Q: What chemical problem does this site pose for a binder?

A: The target is a cation transport ATPase from Halobacteroides halobius, possibly just one domain of it, and the binder is a nanobody. The site is mostly helical and densely charged. Lysines and an arginine sit among acidic residues, with small alanines and threonines between them. A binder has to answer both signs of charge within a small area and still find somewhere to bury nonpolar surface. The structures discussed here are modelled, and the changes in binding are what a computation expects, not something anyone has observed.

Q: Here are the two chains, each numbered straight along the sequence shown, not by an antibody scheme.
Target: MINSCLGGVKLETANFKVKGITSPQAKSSIESALNKLEGVSQAKFNLKQERQGQVNVKFDKQKTKLKDLKTEVRATGYEVS
Starting nanobody, the first working design: QVQLVETGGGSVQAGDSLTLSCAASERISSMEYVGWYRQVPGKEREPVAALTPARDTTNYADSVEGRFTISRDNAKNTMYLRMSSLKPEDTAVYYCAAFESIPYDRVRPYWGQGTQVTVSS

Predicted complex (target, then binder):
Amino acid sequence: MINSCLGGVKLETANFKVKGITSPQAKSSIESALNKLEGVSQAKFNLKQERQGQVNVKFDKQKTKLKDLKTEVRATGYEVS
Amino acid sequence: QVQLVETGGGSVQAGDSLTLSCAASERISSMEYVGWYRQVPGKEREPVAALTPARDTTNYADSVEGRFTISRDNAKNTMYLRMSSLKPEDTAVYYCAAFESIPYDRVRPYWGQGTQVTVSS
Repeated sequence: MINSCLGGVKLETANFKVKGITSPQAKSSIESALNKLEGVSQAKFNLKQERQGQVNVKFDKQKTKLKDLKTEVRATGYEVS
Repeated sequence: QVQLVETGGGSVQAGDSLTLSCAASERISSMEYVGWYRQVPGKEREPVAALTPARDTTNYADSVEGRFTISRDNAKNTMYLRMSSLKPEDTAVYYCAAFESIPYDRVRPYWGQGTQVTVSS
């Protein structure tokens, strides 16, 4: 199997929902919190519905796990499922 | 059951500093994350600062970044919010919170009773 690894880094993609959005600053807060984590190469948040959105993250699973991503988003003050 | 007790609230003038304390009945290091929230009457409770023990990472609301610092003392099982350069808009009831990881990728929240911070111009 040919992986799209570059430089020996194996990137994974995580996708999860965020609920309880109460602030217009949610996008910047969530993306900033995720981008601070070692191993995260790209983090994007898109508002989808009233008070709900979706996070998409590319990351190195050797440095950060899905649970860590969810914890950091929860720590910005919102629900993650 | 995790019990959380806030102390350190009070009335101060704009520009002053205050430090809030939150004593926890369980180890803070065993929580998924811990933090401070605040609520002004008539508004939703909002996040202020959070700390994730496993990675020792911190997060702050934009309105307090650079002025507030969350920290912990594991020996005393206490977390702190050091608030400097206080503004009237920081006036609120401040709550500490702890979030316990439970099965199936969920968290269980625990809340303190709150402590009032009032900042006069």
Begin with Arg55 in CDR2 and Asp105 in CDR3. Is binding to the target preserved, improved, or reduced following R55Y/D105T?

A: Reduced, and by a large margin, in the prediction. In the working design, Arg55 packs against the target's Leu37 and Asp68, pairs with Asp68 in a salt bridge, and hydrogen-bonds to Thr64 and the backbone of Lys63. Asp105 forms salt bridges with Lys70 and Arg74. The model finds no trustworthy placement for the mutant, so its new contacts can't be read. One likely factor is that tyrosine has no positive charge to offer Asp68, but the two substitutions aren't separated. The working design stays as it was.

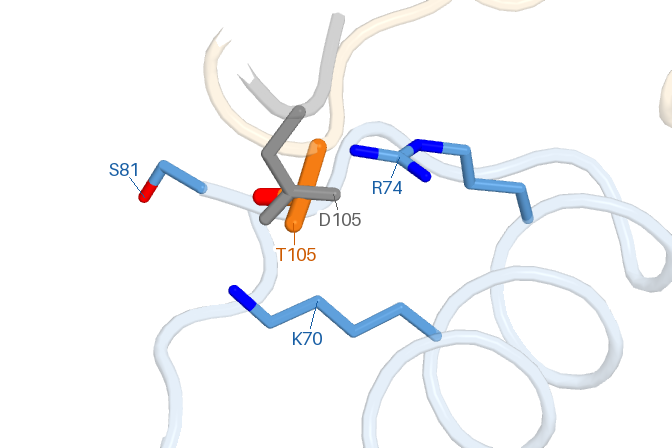
D105T, with the variant laid onto the earlier design's pose: the old side chain is gray, the new one orange, and target residues Lys70, Arg74 and Ser81 are blue. Dashes in these pictures mark polar contacts in a single prediction; a bond that most other predictions lack is treated as absent in the text.

Q: Say we engineer R55Y/T57S/S101E into the binder. Gain, loss, or no real change in binding?

A: Loss, again predicted to be large. Besides Arg55, this mutant alters Thr57 in CDR2, which hydrogen-bonds to the target's Glu72, and Ser101 in CDR3, which hydrogen-bonds to Lys67. No reliable pose emerges. Glutamate at 101 could in principle suit a lysine, so the loss of Arg55's positive charge is the easier suspect, though nothing here isolates it. The mutant is dropped.

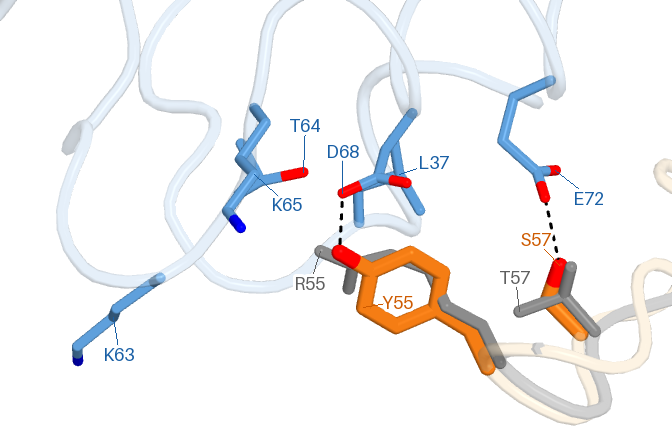
R55Y and T57S in CDR2, with target residues Leu37, Lys63, Thr64, Lys65, Asp68 and Glu72.

Q: Say whether T52I/T57R/R106D raises binding. The first two are in CDR2, the third in CDR3.

A: It does, according to the model. Thr52 packs on the target's Thr71 and hydrogen-bonds to Glu72; Ile52 gives up that hydrogen bond but packs on Thr71, Glu72 and Ala75. Arg57 replaces a hydrogen bond to Glu72 with a salt bridge, and also lies against Lys36. Residue 106 only grazes Arg74 before and after. The binder's Arg55 and Asn59 each lose a hydrogen bond, so the gain probably comes from broader nonpolar contact and better-matched charge, in shares that can't be divided. This mutant becomes the working design.

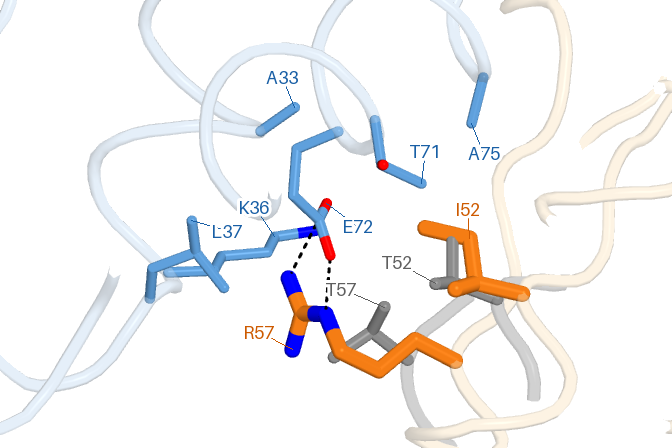
T52I and T57R in CDR2, with target residues Ala33, Lys36, Leu37, Thr71, Glu72 and Ala75.

Q: Is binding to the target diminished in the E32L/Y33T/I52T variant? That touches two CDR1 residues and returns position 52 to threonine.

A: Yes, diminished, with a large predicted drop. Glu32 forms salt bridges with the target's Lys67 and Arg74 and hydrogen-bonds to Thr71, Tyr33 packs on Arg74 and Ala75, and Ile52 covers Thr71, Glu72 and Ala75. The mutant has no dependable pose. Leucine can't pair with basic residues, and both threonines are smaller than what they replace, so any of the three could contribute. The working design is unchanged.

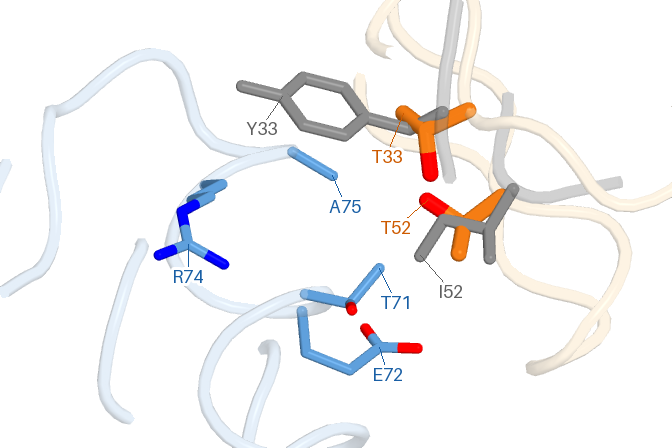
Y33T and I52T, with the variant laid onto the earlier design's pose, and target residues Thr71, Glu72, Arg74 and Ala75.

Q: Should E32I/I52E be considered a gain-of-binding variant?

A: No, it is predicted to lose binding, and heavily. It takes the negative charge away from position 32, near Lys67 and Arg74, and puts one at position 52, where the isoleucine packs against Glu72. Like charges repel, which is a plausible reason for the failure, but the model doesn't settle on a pose that would confirm it. The substitutions are not kept.

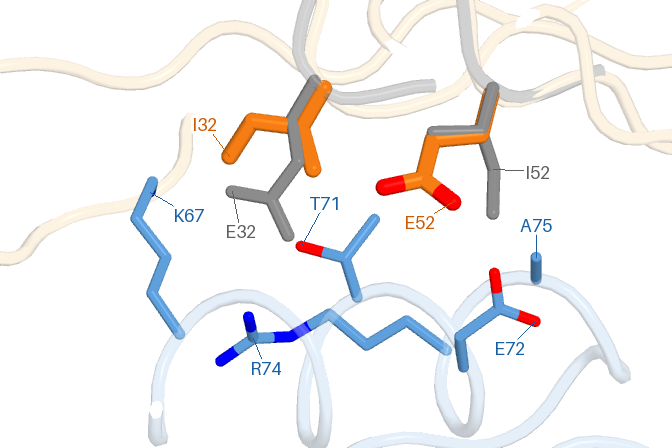
E32I and I52E, with the variant laid onto the earlier design's pose, and target residues Lys67, Thr71, Glu72, Arg74 and Ala75.

Q: Does S29D/M31L/Y33F, all in CDR1, leave the binding affinity of the binder intact?

A: No, the predicted affinity actually increases. Positions 29 and 31 have no lasting contact with the target in either version. Tyr33 packs on Arg74 and Ala75, and Phe33 keeps both and adds Thr71. Elsewhere, Asp106 now forms a salt bridge with Arg74, while Glu32 gives up its own with that residue. The extra packing by an aromatic ring without a hydroxyl may help, though the other two substitutions can't be ruled out. This mutant is the new working design.

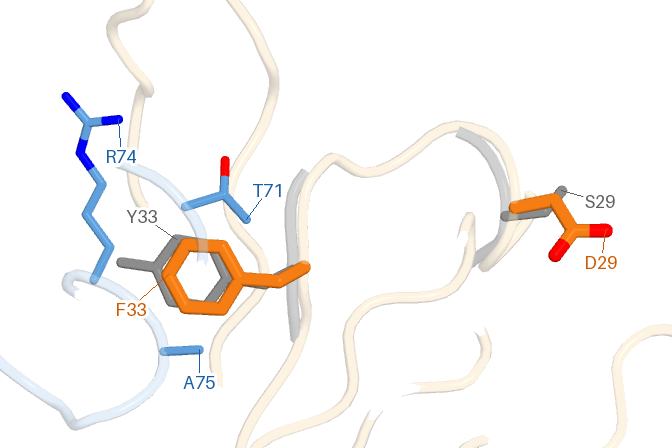
S29D and Y33F in CDR1, with target residues Thr71, Arg74 and Ala75.

Q: Is binding to the target preserved, improved, or reduced following F33P/N59S/S101D?

A: Reduced, and the computed loss is large. Two of the local changes look favorable: Ser59, in CDR2, hydrogen-bonds to the backbone of the target's Ala75, and Asp101 turns a hydrogen bond with Lys67 into a salt bridge. Pro33, however, no longer reaches Thr71, and in CDR3 Asp106 loses its salt bridge with Arg74 and Val107 its packing there. Proline is smaller than phenylalanine and has no aromatic ring, which may cost contact in CDR1. The mutant is set aside.

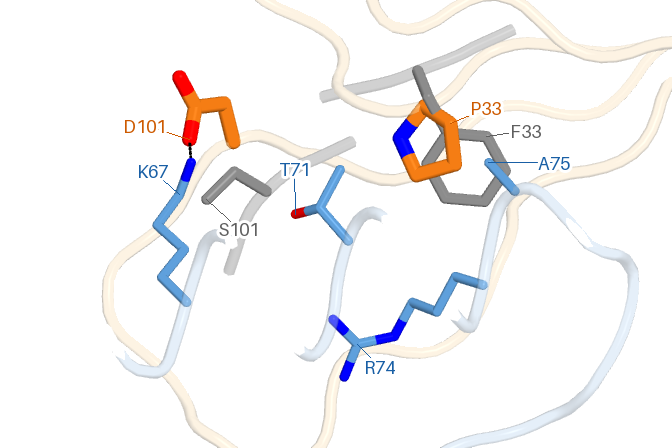
F33P and S101D, with target residues Lys67, Thr71, Arg74 and Ala75.

Q: Say we engineer I52V/V107L into the binder, two exchanges of one nonpolar side chain for another. Gain, loss, or no real change in binding?

A: Loss, and a large one by the model's reckoning. Val52 packs only on Thr71, where Ile52 also covers Glu72 and Ala75. Leu107, in CDR3, still packs on Arg74 as Val107 does. The salt bridge between the binder's Asp106 and Arg74 disappears, although Asp105 gains one with Lys70. Valine's shorter side chain fits the lost coverage at 52, but such modest changes don't obviously account for so big a drop. The working design stands.

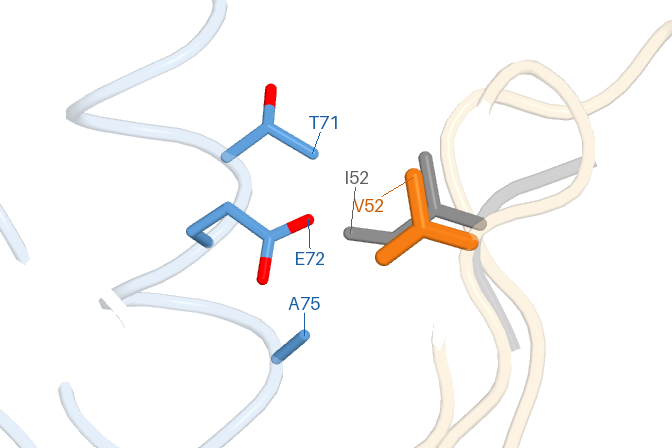
I52V in CDR2, with target residues Thr71, Glu72 and Ala75.

Q: Say whether N59W/S101Q/V107Y raises binding.

A: It doesn't; it is predicted to lower it a great deal. Yet the new residues all find contacts. Trp59 packs on Thr76, where Asn59 only brushes the target, Gln101 keeps the hydrogen bond to Lys67 and packs on it too, and Tyr107 stays against Arg74. Around them, Glu32 exchanges its salt bridge with Lys67 for one with Arg74, and Asp105 stops packing on Lys67. The contacts don't explain the size of the loss. These substitutions go no further.

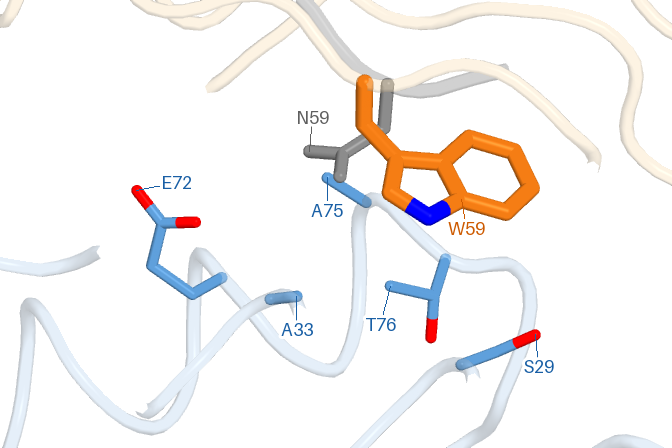
N59W in CDR2, with target residues Ser29, Ala33, Glu72, Ala75 and Thr76.

Q: Is binding to the target diminished in the Y104G/D105T variant? Both positions are in CDR3.

A: No; it is enhanced, in the prediction. Tyr104 has no steady contact with the target, and Gly104 just grazes Lys67. Asp105 packs on Lys67, while Thr105 packs on Leu66, Lys67 and Lys70 and hydrogen-bonds to Lys70. The backbone hydrogen bond from 105 to Arg74 survives, and Ile102 gains one to Lys67. Glu32 loses its salt bridge with Lys67. Threonine, small and part nonpolar, seems to suit the spot, perhaps with help from the smaller glycine beside it. The pair is carried forward.

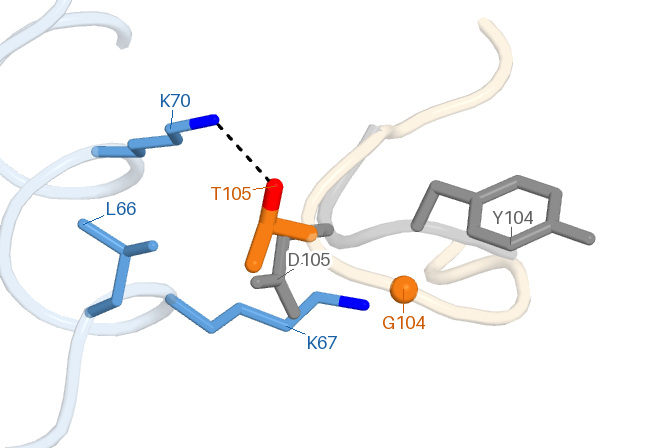
Y104G and D105T in CDR3, with target residues Leu66, Lys67 and Lys70.

Q: Should I52Y/N59Y/D106A be considered a gain-of-binding variant?

A: No, it loses binding, with a large predicted penalty. Ile52 packs on Thr71, Glu72 and Ala75, Asn59 makes only glancing contact, and Asp106 holds a salt bridge with Arg74. The mutant's placement is too uncertain to interpret. Alanine has no charge with which to keep that salt bridge, which is one probable cost; the two tyrosines may add others. The working design remains in place.

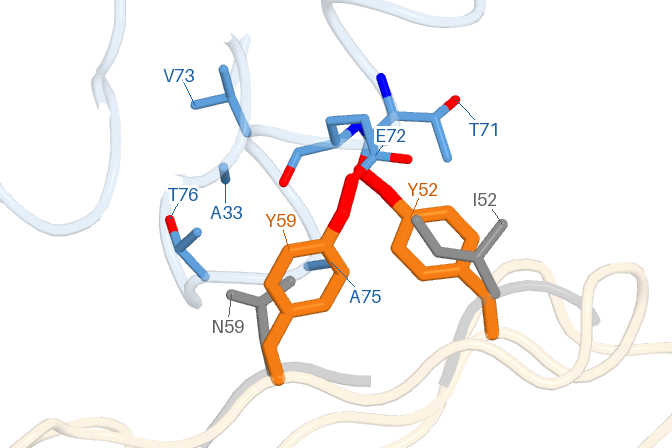
I52Y and N59Y in CDR2, with target residues Ala33, Thr71, Glu72, Val73, Ala75 and Thr76.

Q: Does R57G/N59R/G104K leave the binding affinity of the binder intact?

A: No, affinity drops in the model, plainly though not drastically. Arg57 has a salt bridge with Glu72 despite the like charge of Lys36 nearby. Gly57 touches nothing steadily, but Arg59 takes over a salt bridge with Glu72. Glu32 also regains its salt bridge with Lys67. Against that, Ile52 stops packing on Glu72, Arg55 leaves Leu37, and Ile102 loses its backbone hydrogen bond to Lys67. Lys104 now sits by Lys70, a pairing of like charges that may hurt. The mutant isn't adopted.

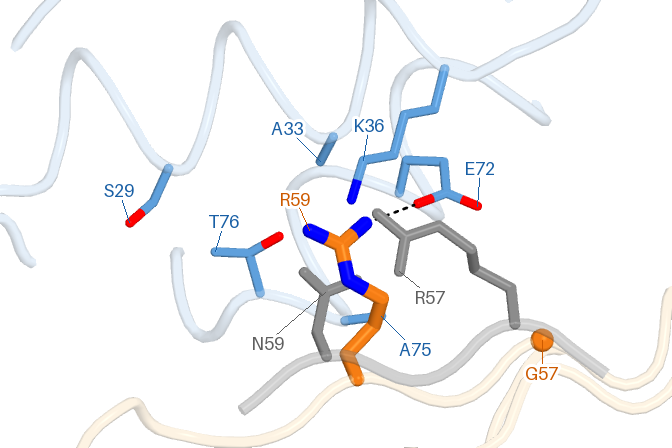
R57G and N59R in CDR2, with target residues Ser29, Ala33, Lys36, Glu72, Ala75 and Thr76.

Q: Is binding to the target preserved, improved, or reduced following I52T/R57S/V107F?

A: Reduced, by a wide predicted margin. Two CDR2 contacts with Glu72 are at stake, the packing of Ile52 and the salt bridge of Arg57, along with Val107's packing on Arg74. No convincing pose is found. Serine is neutral and can't replace arginine's charge pairing, a reasonable partial explanation, but the three changes are not told apart. Nothing is carried over.

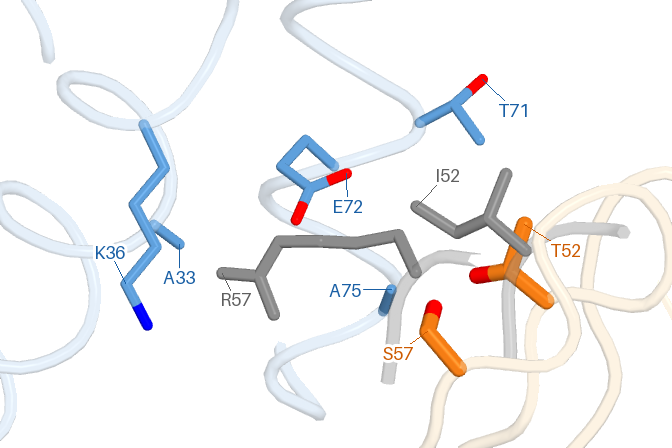
I52T and R57S in CDR2, with target residues Ala33, Lys36, Thr71, Glu72 and Ala75.

Q: Say we engineer D29S/L31M/T105G into the binder, which undoes two CDR1 substitutions and strips the side chain at 105. Gain, loss, or no real change in binding?

A: Loss, of plain but not extreme size, the model says. Positions 29 and 31 again lack steady contact with the target. Gly105 keeps only the backbone hydrogen bond to Arg74; the packing on Leu66, Lys67 and Lys70 and the hydrogen bond to Lys70 vanish. With no side chain, glycine can't supply them, which probably matters, though the CDR1 changes may contribute. The working design holds.

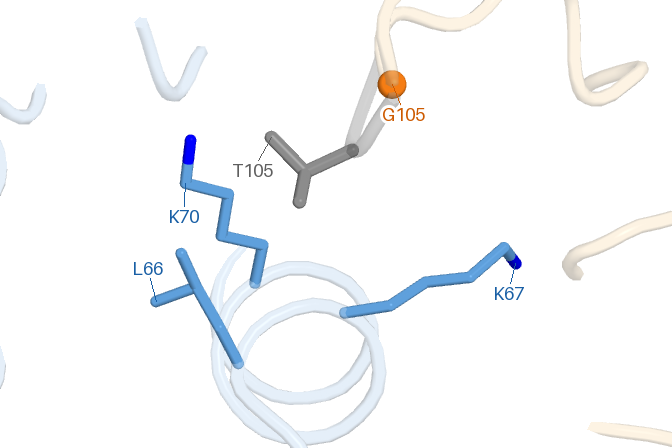
T105G in CDR3, with target residues Leu66, Lys67 and Lys70.

Q: Say whether F33Y/I52Y raises binding.

A: It doesn't; it lowers it, and the predicted fall is large. Phe33 packs on Thr71, Arg74 and Ala75, and Ile52 on Thr71, Glu72 and Ala75, so the two cover neighboring ground. The mutant yields no pose worth reading. Both tyrosines bring a polar hydroxyl to places where nonpolar side chains pack, a possible cause that can't be assigned to one position. Phe33 and Ile52 stay.

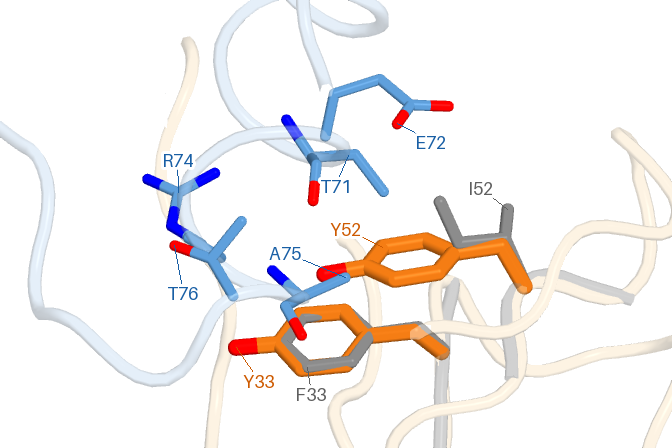
F33Y and I52Y, with the variant laid onto the earlier design's pose, and target residues Thr71, Glu72, Arg74, Ala75 and Thr76.

Q: Is binding to the target diminished in the T105L/D106A/V107D variant, three neighbors in CDR3?

A: Yes, diminished, and the model expects a large effect. Leu105 and Ala106 have no steady contact with the target, so the Thr105 contacts and the Asp106 salt bridge with Arg74 are gone. Asp107 makes a new salt bridge with Arg74, and Glu32 one with Lys67. Moving the negative charge from 106 to 107 evidently doesn't make up for the rest, but the separate costs are unknown. The substitutions are rejected.

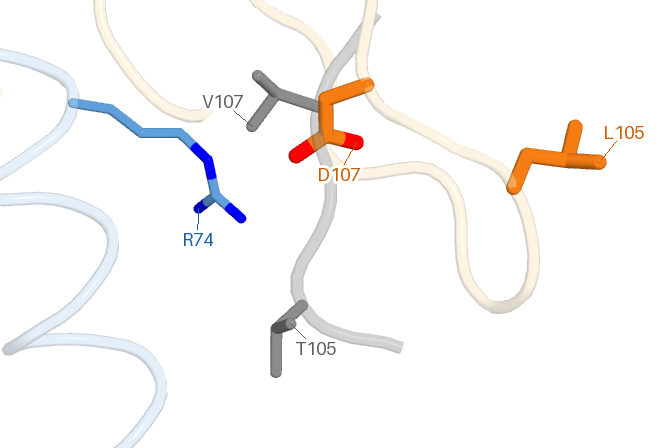
T105L and V107D in CDR3, with the old binder laid onto the new pose, and target residue Arg74.

Q: Which design is best overall, then?

A: The one that first carries Y104G/D105T, on top of T52I/T57R/R106D and S29D/M31L/Y33F. It is predicted to bind far better than the starting nanobody, and its modelled interface is confident.
Best design: QVQLVETGGGSVQAGDSLTLSCAASERIDSLEFVGWYRQVPGKEREPVAALIPARDRTNYADSVEGRFTISRDNAKNTMYLRMSSLKPEDTAVYYCAAFESIPGTDVRPYWGQGTQVTVSS

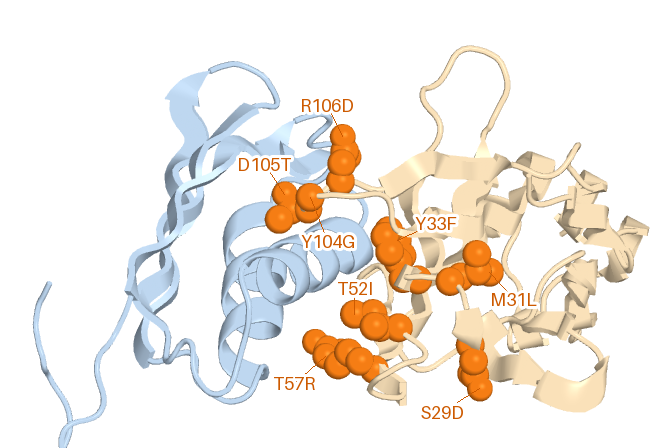
The whole final complex, with the target in pale blue, the binder in pale orange, and the side chains that differ from the start as orange spheres.

Q: What does this target want from a binder?

A: The predictions favor nonpolar side chains of the right size over Thr71 and Ala75. At 52 that means isoleucine: threonine, valine, tyrosine and glutamate all appear in losing mutants, though never alone. At 33 phenylalanine does best, while proline, threonine and a return to tyrosine come with losses.

Around that patch, charge should be matched. Arginines at 55 and 57 answer Asp68 and Glu72, and every mutant that removes one of them after it is in place loses. Asp106 suits Arg74, and both mutants with alanine there fail. Glu32 is worth keeping near Thr71 and the basic residues, since leucine and isoleucine both accompany large losses.

In CDR3, Thr105 beside Gly104 serves Leu66, Lys67 and Lys70 well; glycine or leucine at 105 gives up those side-chain contacts. The same threonine also appears in a failed mutant alongside R55Y, so its value may depend on its surroundings. Ser101 and Val107 are best left alone: their replacements lose even when they still reach Lys67 or Arg74. Asn59 has so far resisted improvement too.

What to avoid is acid against Glu72, added lysine near Lys70, and the assumption that one new contact pays for a disturbed neighborhood. Most substitutions were tried together, so these are leanings, not isolated effects, and the roles of positions 29 and 31 remain open.